# Shaping a minibinder against an anti-sigma factor antagonist

The starting design is an 81-residue helical minibinder that lays its second, third and fourth helices against an anti-sigma factor antagonist from Planctomycetota.

Target: MPYSLSKHGAAVVAHLTGTVSGSDWVKLIDDLDELIGRGPSRVVLDLTDLESIDSSGLGSIVQLVSRCRMRGSAVGIANPNAFVTGVLEVTRLDQWIGVSKTVDQAIADVGMTS

Starting binder: SDEEFYEELKRIADENYGDGEVLAVVLIEIRKEFDPEEILEDSKEFRKRVEENPNLFNDNAIKLLDDILEILELLIELLKQ

Structure prediction before any mutation:
Amino acid sequence: MPYSLSKHGAAVVAHLTGTVSGSDWVKLIDDLDELIGRGPSRVVLDLTDLESIDSSGLGSIVQLVSRCRMRGSAVGIANPNAFVTGVLEVTRLDQWIGVSKTVDQAIADVGMTS
Amino acid sequence: SDEEFYEELKRIADENYGDGEVLAVVLIEIRKEFDPEEILEDSKEFRKRVEENPNLFNDNAIKLLDDILEILELLIELLKQ
């Protein structure tokens, strides 16, 4: 299980570790749906311990963000490593998804974003 | 329409890259706000930096960047038609 979910007030934090496969992303999305339930919420992807990402993982992040936004949820990314940060910057995904240096900052940022 | 464009890009990506649906969604969202030729140029420069810097380099990083470049080149080629 390369992730865990926790509630931090109105925000749900998904802590990802290691390398996450495409099937793990589907399960994460299903777990988030169950945890969030019936309304707009705030979601933070905590990438502090994410070692690597492949093209399937990058696409799954976009899919997750898209699904969350269709529900009216705000989504942010916290603390990606230098390589993942660079990928998000060159693909412009960092402008489409909010990226923060810390989980606490990401939580605050999704609270400001509708 | 965006739906027709998405279906064409998805088909081409699936034929060349496997799970192309997810990558096609990324490219469609990026296309709406940003110039894909600029993204391609920046991505090539980043790949070069990763290759030149052992602290950033690994085989998985290069493979991801190559996948991104291939999808961006396909998107740009499709947009020219």

The interface is largely hydrophobic, with a hydrogen bond to target Ser55 and a salt bridge to target Arg92. All structures and binding outcomes here are predictions, with no affinity measurements behind them. Each variant is compared with the template, the best design so far.

## E38V, F46H, L64R

Problem: Binder Glu38 grazes target Arg92, while Phe46 and Leu64 both cover target Phe83 and Val87. What do these substitutions do?

Solution: Predicted binding is sharply reduced, and no reliable pose emerges. Histidine and arginine probably suit this greasy patch poorly.

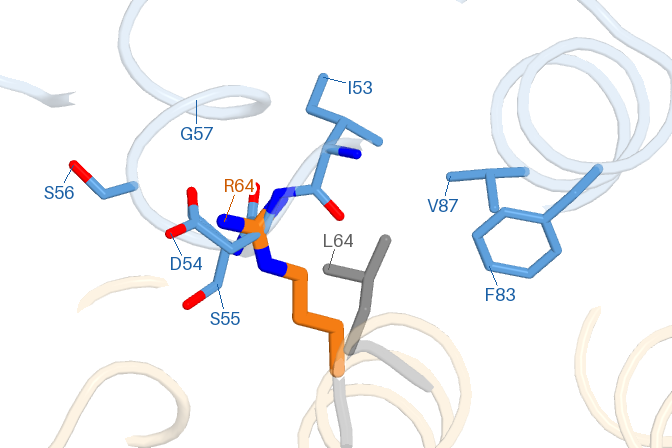
L64R, overlaid on the earlier pose near target Ser55, Phe83 and Val87, with the old side chain gray, the new orange and target residues blue. In every panel, a dashed line is a polar contact in that particular model; the description keeps to bonds found in a majority of the models.

## D67Q

Problem: In helix 4, binder Asp67 hydrogen-bonds to target Ser55. Can glutamine stand in?

Solution: The modelled interface deteriorates severely, leaving the placement uncertain. A longer, neutral amide may not reproduce the carboxylate's bond.

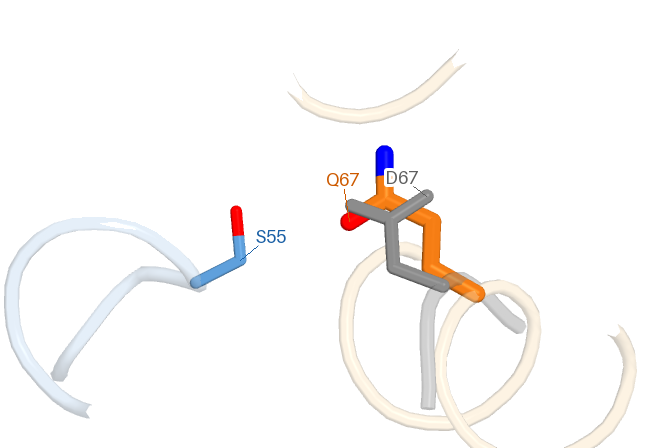
D67Q beside target Ser55.

## F34M

Problem: Binder Phe34, in a loop, rests on target Arg92 and Gln95. How does methionine fare?

Solution: It scores far below the template, without a dependable pose. The flat, rigid ring may offer support that a flexible chain cannot.

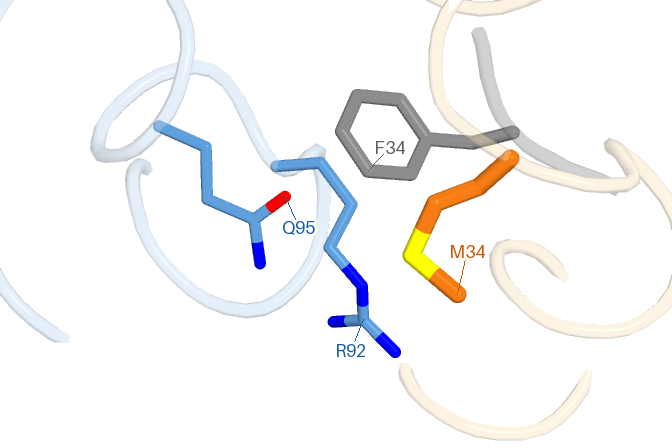
F34M beside target Arg92 and Gln95.

## D42Y, L56I, A61G

Problem: Binder Asp42 pairs with target Arg92, Leu56 brushes target Ala82, and Ala61 meets target Phe83. What follows from changing them together?

Solution: This is predicted to destabilize the complex greatly, and docking becomes uncertain. Tyrosine cannot keep the salt bridge, and glycine may loosen helix 4.

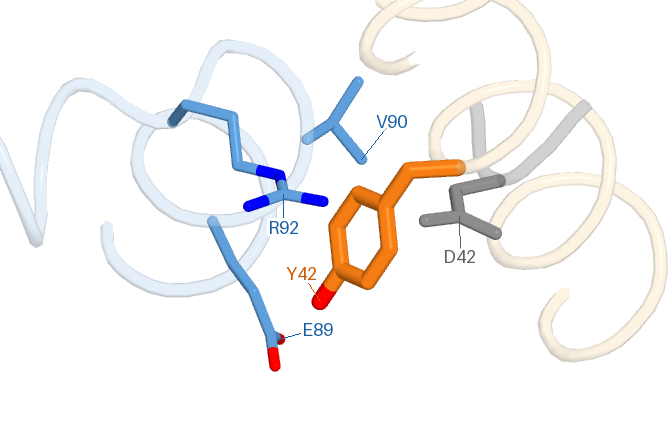
D42Y near target Glu89, Val90 and Arg92.

## V25P, F46Y, R49K, I68L

Problem: Binder Val25 grazes target Val62, Phe46 covers target Phe83 through Val90, Arg49 has no steady partner, and Ile68 meets target Leu58 and Thr91. What happens?

Solution: The modelled interface improves, making this the template. Tyr46 keeps the ring's packing and adds hydrogen bonds to the backbone of target Ala82 and Phe83. Pro25 sits against target Val62 and Gln63, while Leu68 retains only target Thr91. The hydroxyl and the proline are plausible contributors, but neither is isolated.

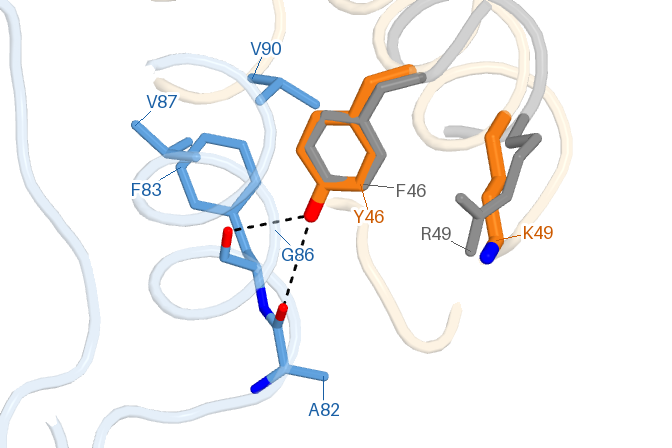
F46Y and R49K near target Ala82, Phe83 and Val87.

## D67Q on the new template

Problem: Binder Asp67 still bonds to target Ser55. Does the altered setting change the answer?

Solution: Again, predicted binding is greatly reduced. Gln67 only skims the serine, and binder Pro25 and Tyr46 lose packing too, suggesting that the bond steadies the wider interface.

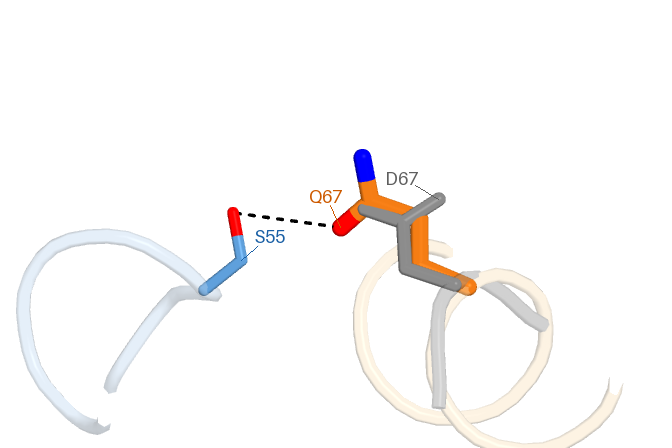
D67Q with target Ser55.

## I39V, S43T, D59P, N60Q

Problem: Binder Ile39 lies on target Thr91 and Arg92. Ser43 grazes target Val90, Asn60 skirts the target's edge, and Asp59 has no stable contact. Do these substitutions matter?

Solution: Predicted binding is essentially unchanged, so the template stays. Val39 keeps target Arg92 but releases Thr91, a contact that seems dispensable.

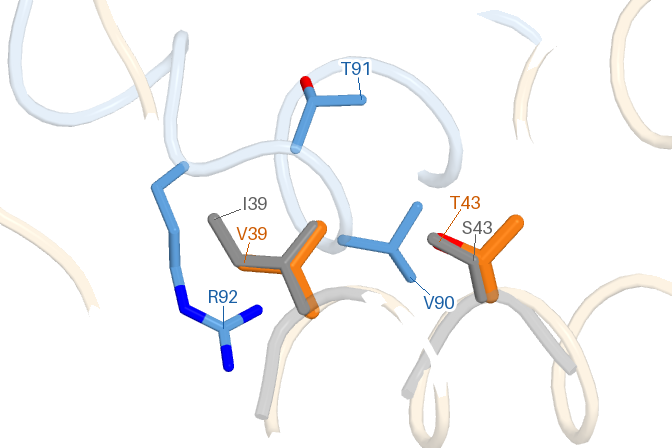
I39V and S43T near target Val90, Thr91 and Arg92.

## E29V

Problem: In helix 2, binder Glu29 leans on target Trp96. What does valine do there?

Solution: The modelled interaction gets stronger, and E29V is carried forward. Val29 reaches target Leu93 as well as Trp96, and binder Glu33 and Phe34 now touch that tryptophan. A nonpolar side chain likely suits these neighbours better than a charge.

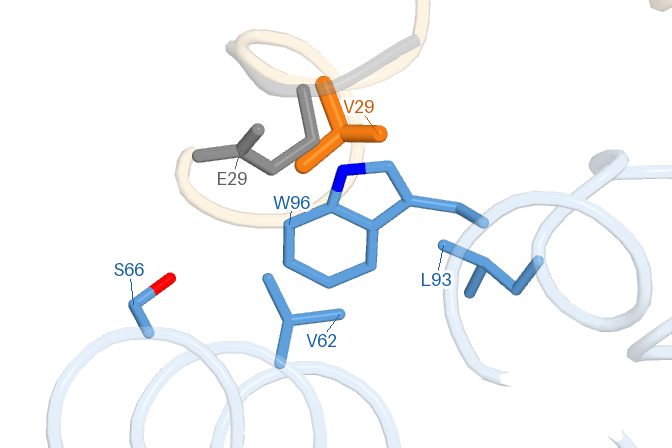
E29V near target Leu93 and Trp96.

## P25Y, E33L, I39L, D42M

Problem: Binder Pro25 contacts target Val62 and Gln63, Glu33 meets target Trp96, and Ile39 and Asp42 engage target Arg92. How does this more hydrophobic set fare?

Solution: The variant scores far below the template and cannot be placed reliably. Crowding by tyrosine or the missing salt bridge could be responsible.

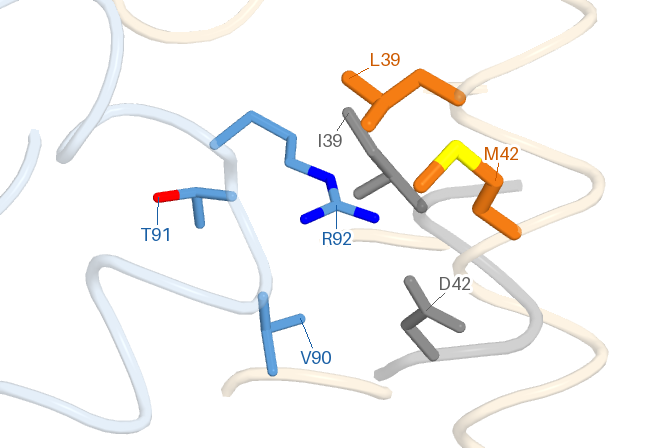
I39L and D42M near target Val90, Thr91 and Arg92.

## E33F

Problem: Binder Glu33 touches target Trp96. What does an aromatic ring change?

Solution: Predicted binding holds about level, and the substitution is not kept. Phe33 meets the same tryptophan and finds no additional partner.

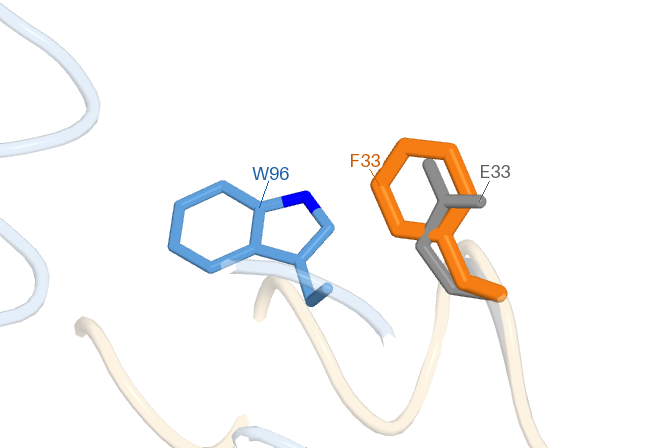
E33F beside target Trp96.

## I39T, L56Y, L68M

Problem: Binder Ile39 and Leu68 both contact target Thr91, while Leu56 covers target Ala82 and Phe83. What results?

Solution: The modelled interface deteriorates badly. Thr39 gains a hydrogen bond to target Arg92, but Tyr56 leaves target Phe83, Met68 only brushes target Thr91, and binder Tyr46 loses its bond to the Phe83 backbone. The new bond apparently cannot repay these losses.

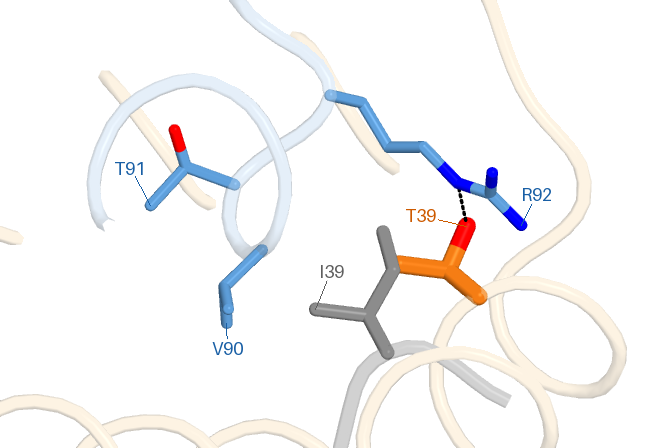
I39T near target Val90, Thr91 and Arg92.

## L23I, E33K, F34W, E38D

Problem: Binder Leu23 lies against target Ser55 and Leu58, Glu33 and Phe34 share target Trp96, and Glu38 grazes target Arg92. What is the effect?

Solution: Predicted binding is reduced. Neither Lys33 nor Trp34 holds target Trp96, and Ile23 only skims target Ser55. Thinner packing at both sites is a likely cause.

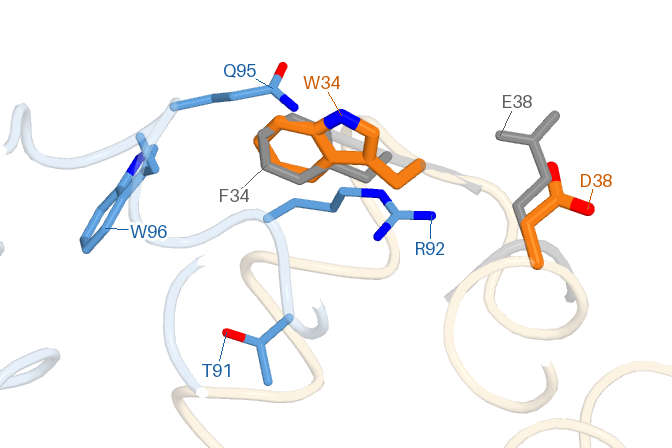
F34W and E38D near target Arg92, Gln95 and Trp96.

## L23V, I39N, S43A

Problem: Binder Leu23 meets target Ser55 and Leu58, Ile39 meets target Thr91 and Arg92, and Ser43 brushes target Val90. How does this trio fare?

Solution: The modelled interaction gets much weaker, with no trustworthy pose. Shortening position 23 and making 39 polar may strip away nonpolar contact.

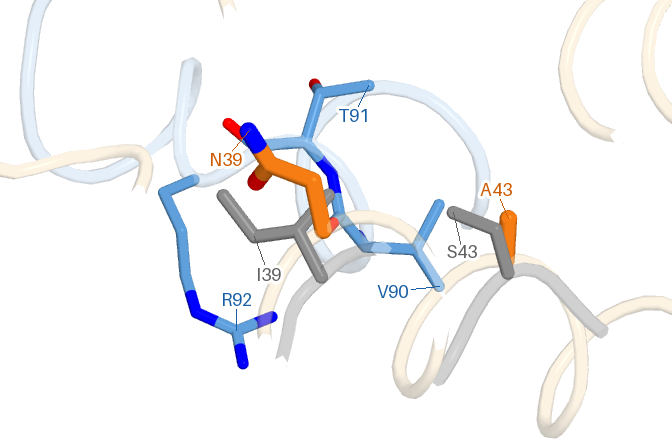
I39N and S43A, overlaid on the earlier pose near target Val90, Thr91 and Arg92.

## L23Y, P25A, D42A

Problem: Binder Leu23 touches target Ser55 and Leu58, Pro25 touches target Val62 and Gln63, and Asp42 pairs with target Arg92. What happens here?

Solution: The set is predicted to destabilize the complex markedly. Tyr23 hydrogen-bonds to target Ser55 but leaves Leu58, Ala25 makes only glancing contact, and Ala42 forfeits the salt bridge. Together these losses probably outweigh the added bond.

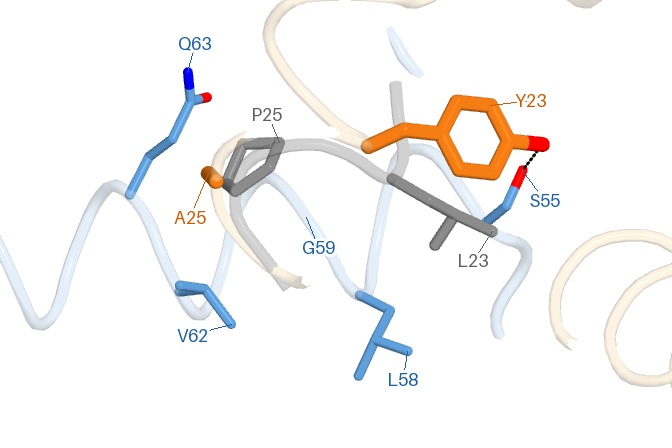
P25A and L23Y near target Ser55, Leu58, Val62 and Gln63.

## E33F, S43L, F57N

Problem: Binder Glu33 rests on target Trp96, Ser43 grazes target Val90, and Phe57 has no lasting target contact. What does this combination do?

Solution: Predicted binding is improved, and this becomes the template. Phe33 stays on target Trp96, Leu43 settles onto target Val90, and Asn57 has no steady partner. Since E33F alone makes little difference, Leu43's packing is an attractive explanation, though Asn57 or the combination may matter.

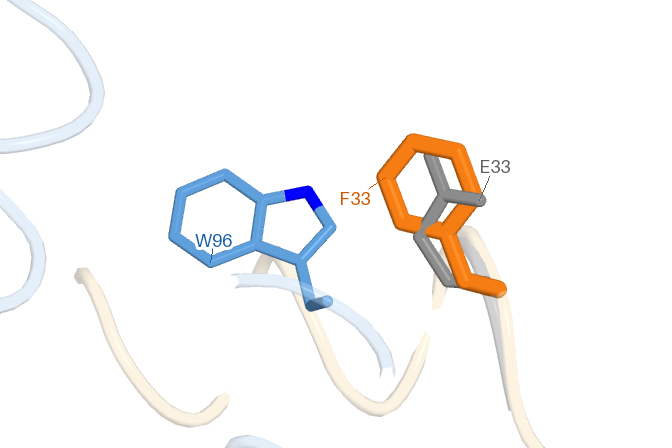
E33F against target Trp96.

## E38A, L43D, Y46Q

Problem: Binder Glu38 brushes target Arg92, Leu43 covers target Val90, and Tyr46 both bonds to and lies on target Phe83. What follows?

Solution: The variant scores far below the template, its pose unresolved. Removing the ring and placing a charge by target Val90 probably disrupts the hydrophobic centre.

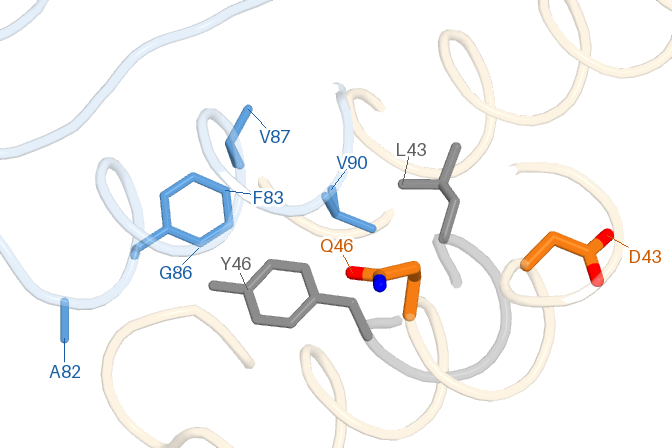
Y46Q and L43D, overlaid on the earlier pose near target Phe83, Val87 and Val90.

## D2E, V22P, L69I

Problem: Binder Val22 contacts target Ser55 and Ser56, while Asp2 and Leu69 lack steady partners. Does anything shift?

Solution: Predicted binding is much the same, and the template stands. Pro22 keeps both serines, and a few contacts gained elsewhere bring no evident benefit.

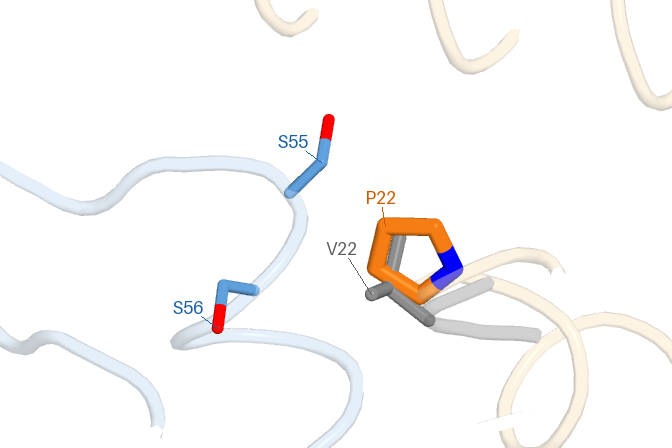
V22P beside target Ser55 and Ser56.

## R11K, D19G, I39V

Problem: Binder Arg11 and Asp19 make no sustained target contact, and Ile39 touches target Thr91 and Arg92. What is the outcome?

Solution: The variant scores about level with the template and is not adopted. Val39 again keeps only target Arg92, which appears sufficient.

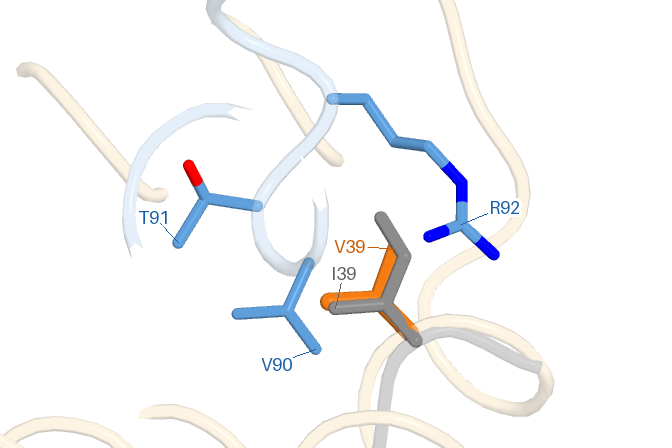
I39V near target Thr91 and Arg92.

## What this target wants

The best design carries V25P, E29V, E33F, S43L, F46Y, R49K, F57N and I68L. It scores far above the start, with a confidently modelled interface.

Final binder: SDEEFYEELKRIADENYGDGEVLAPVLIVIRKFFDPEEILEDLKEYRKKVEENPNLNNDNAIKLLDDLLEILELLIELLKQ

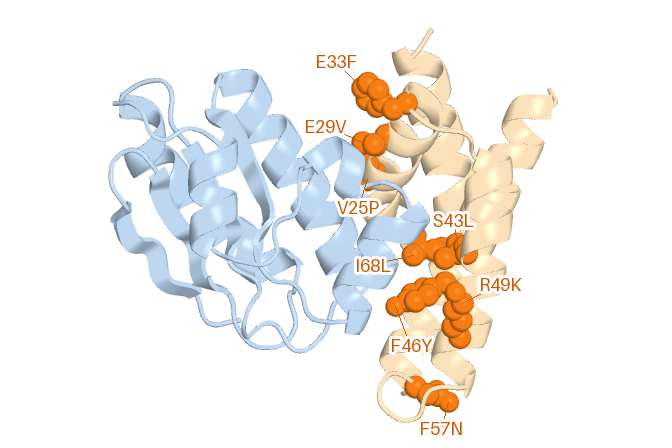
The final complex, with the target pale blue, the binder pale orange and changed side chains as orange spheres.

The predictions favor hydrophobic cover over target Phe83, Val87 and Val90, supplied by binder Leu43, Leu56, Leu64 and Tyr46, whose hydroxyl can also bond to the backbone. Around target Trp96, they favor binder Val29 and Phe34, with Phe33 tolerated. Leucine at binder position 23, proline at 25 and isoleucine or valine at 39 complete the packing.

They also favor keeping binder Asp67 for target Ser55 and binder Asp42 for target Arg92, although Asp42 is only ever replaced alongside other residues. The modelled results argue against charges on the hydrophobic centre, methionine in place of the ring at binder position 34, and trading packing for an extra hydrogen bond.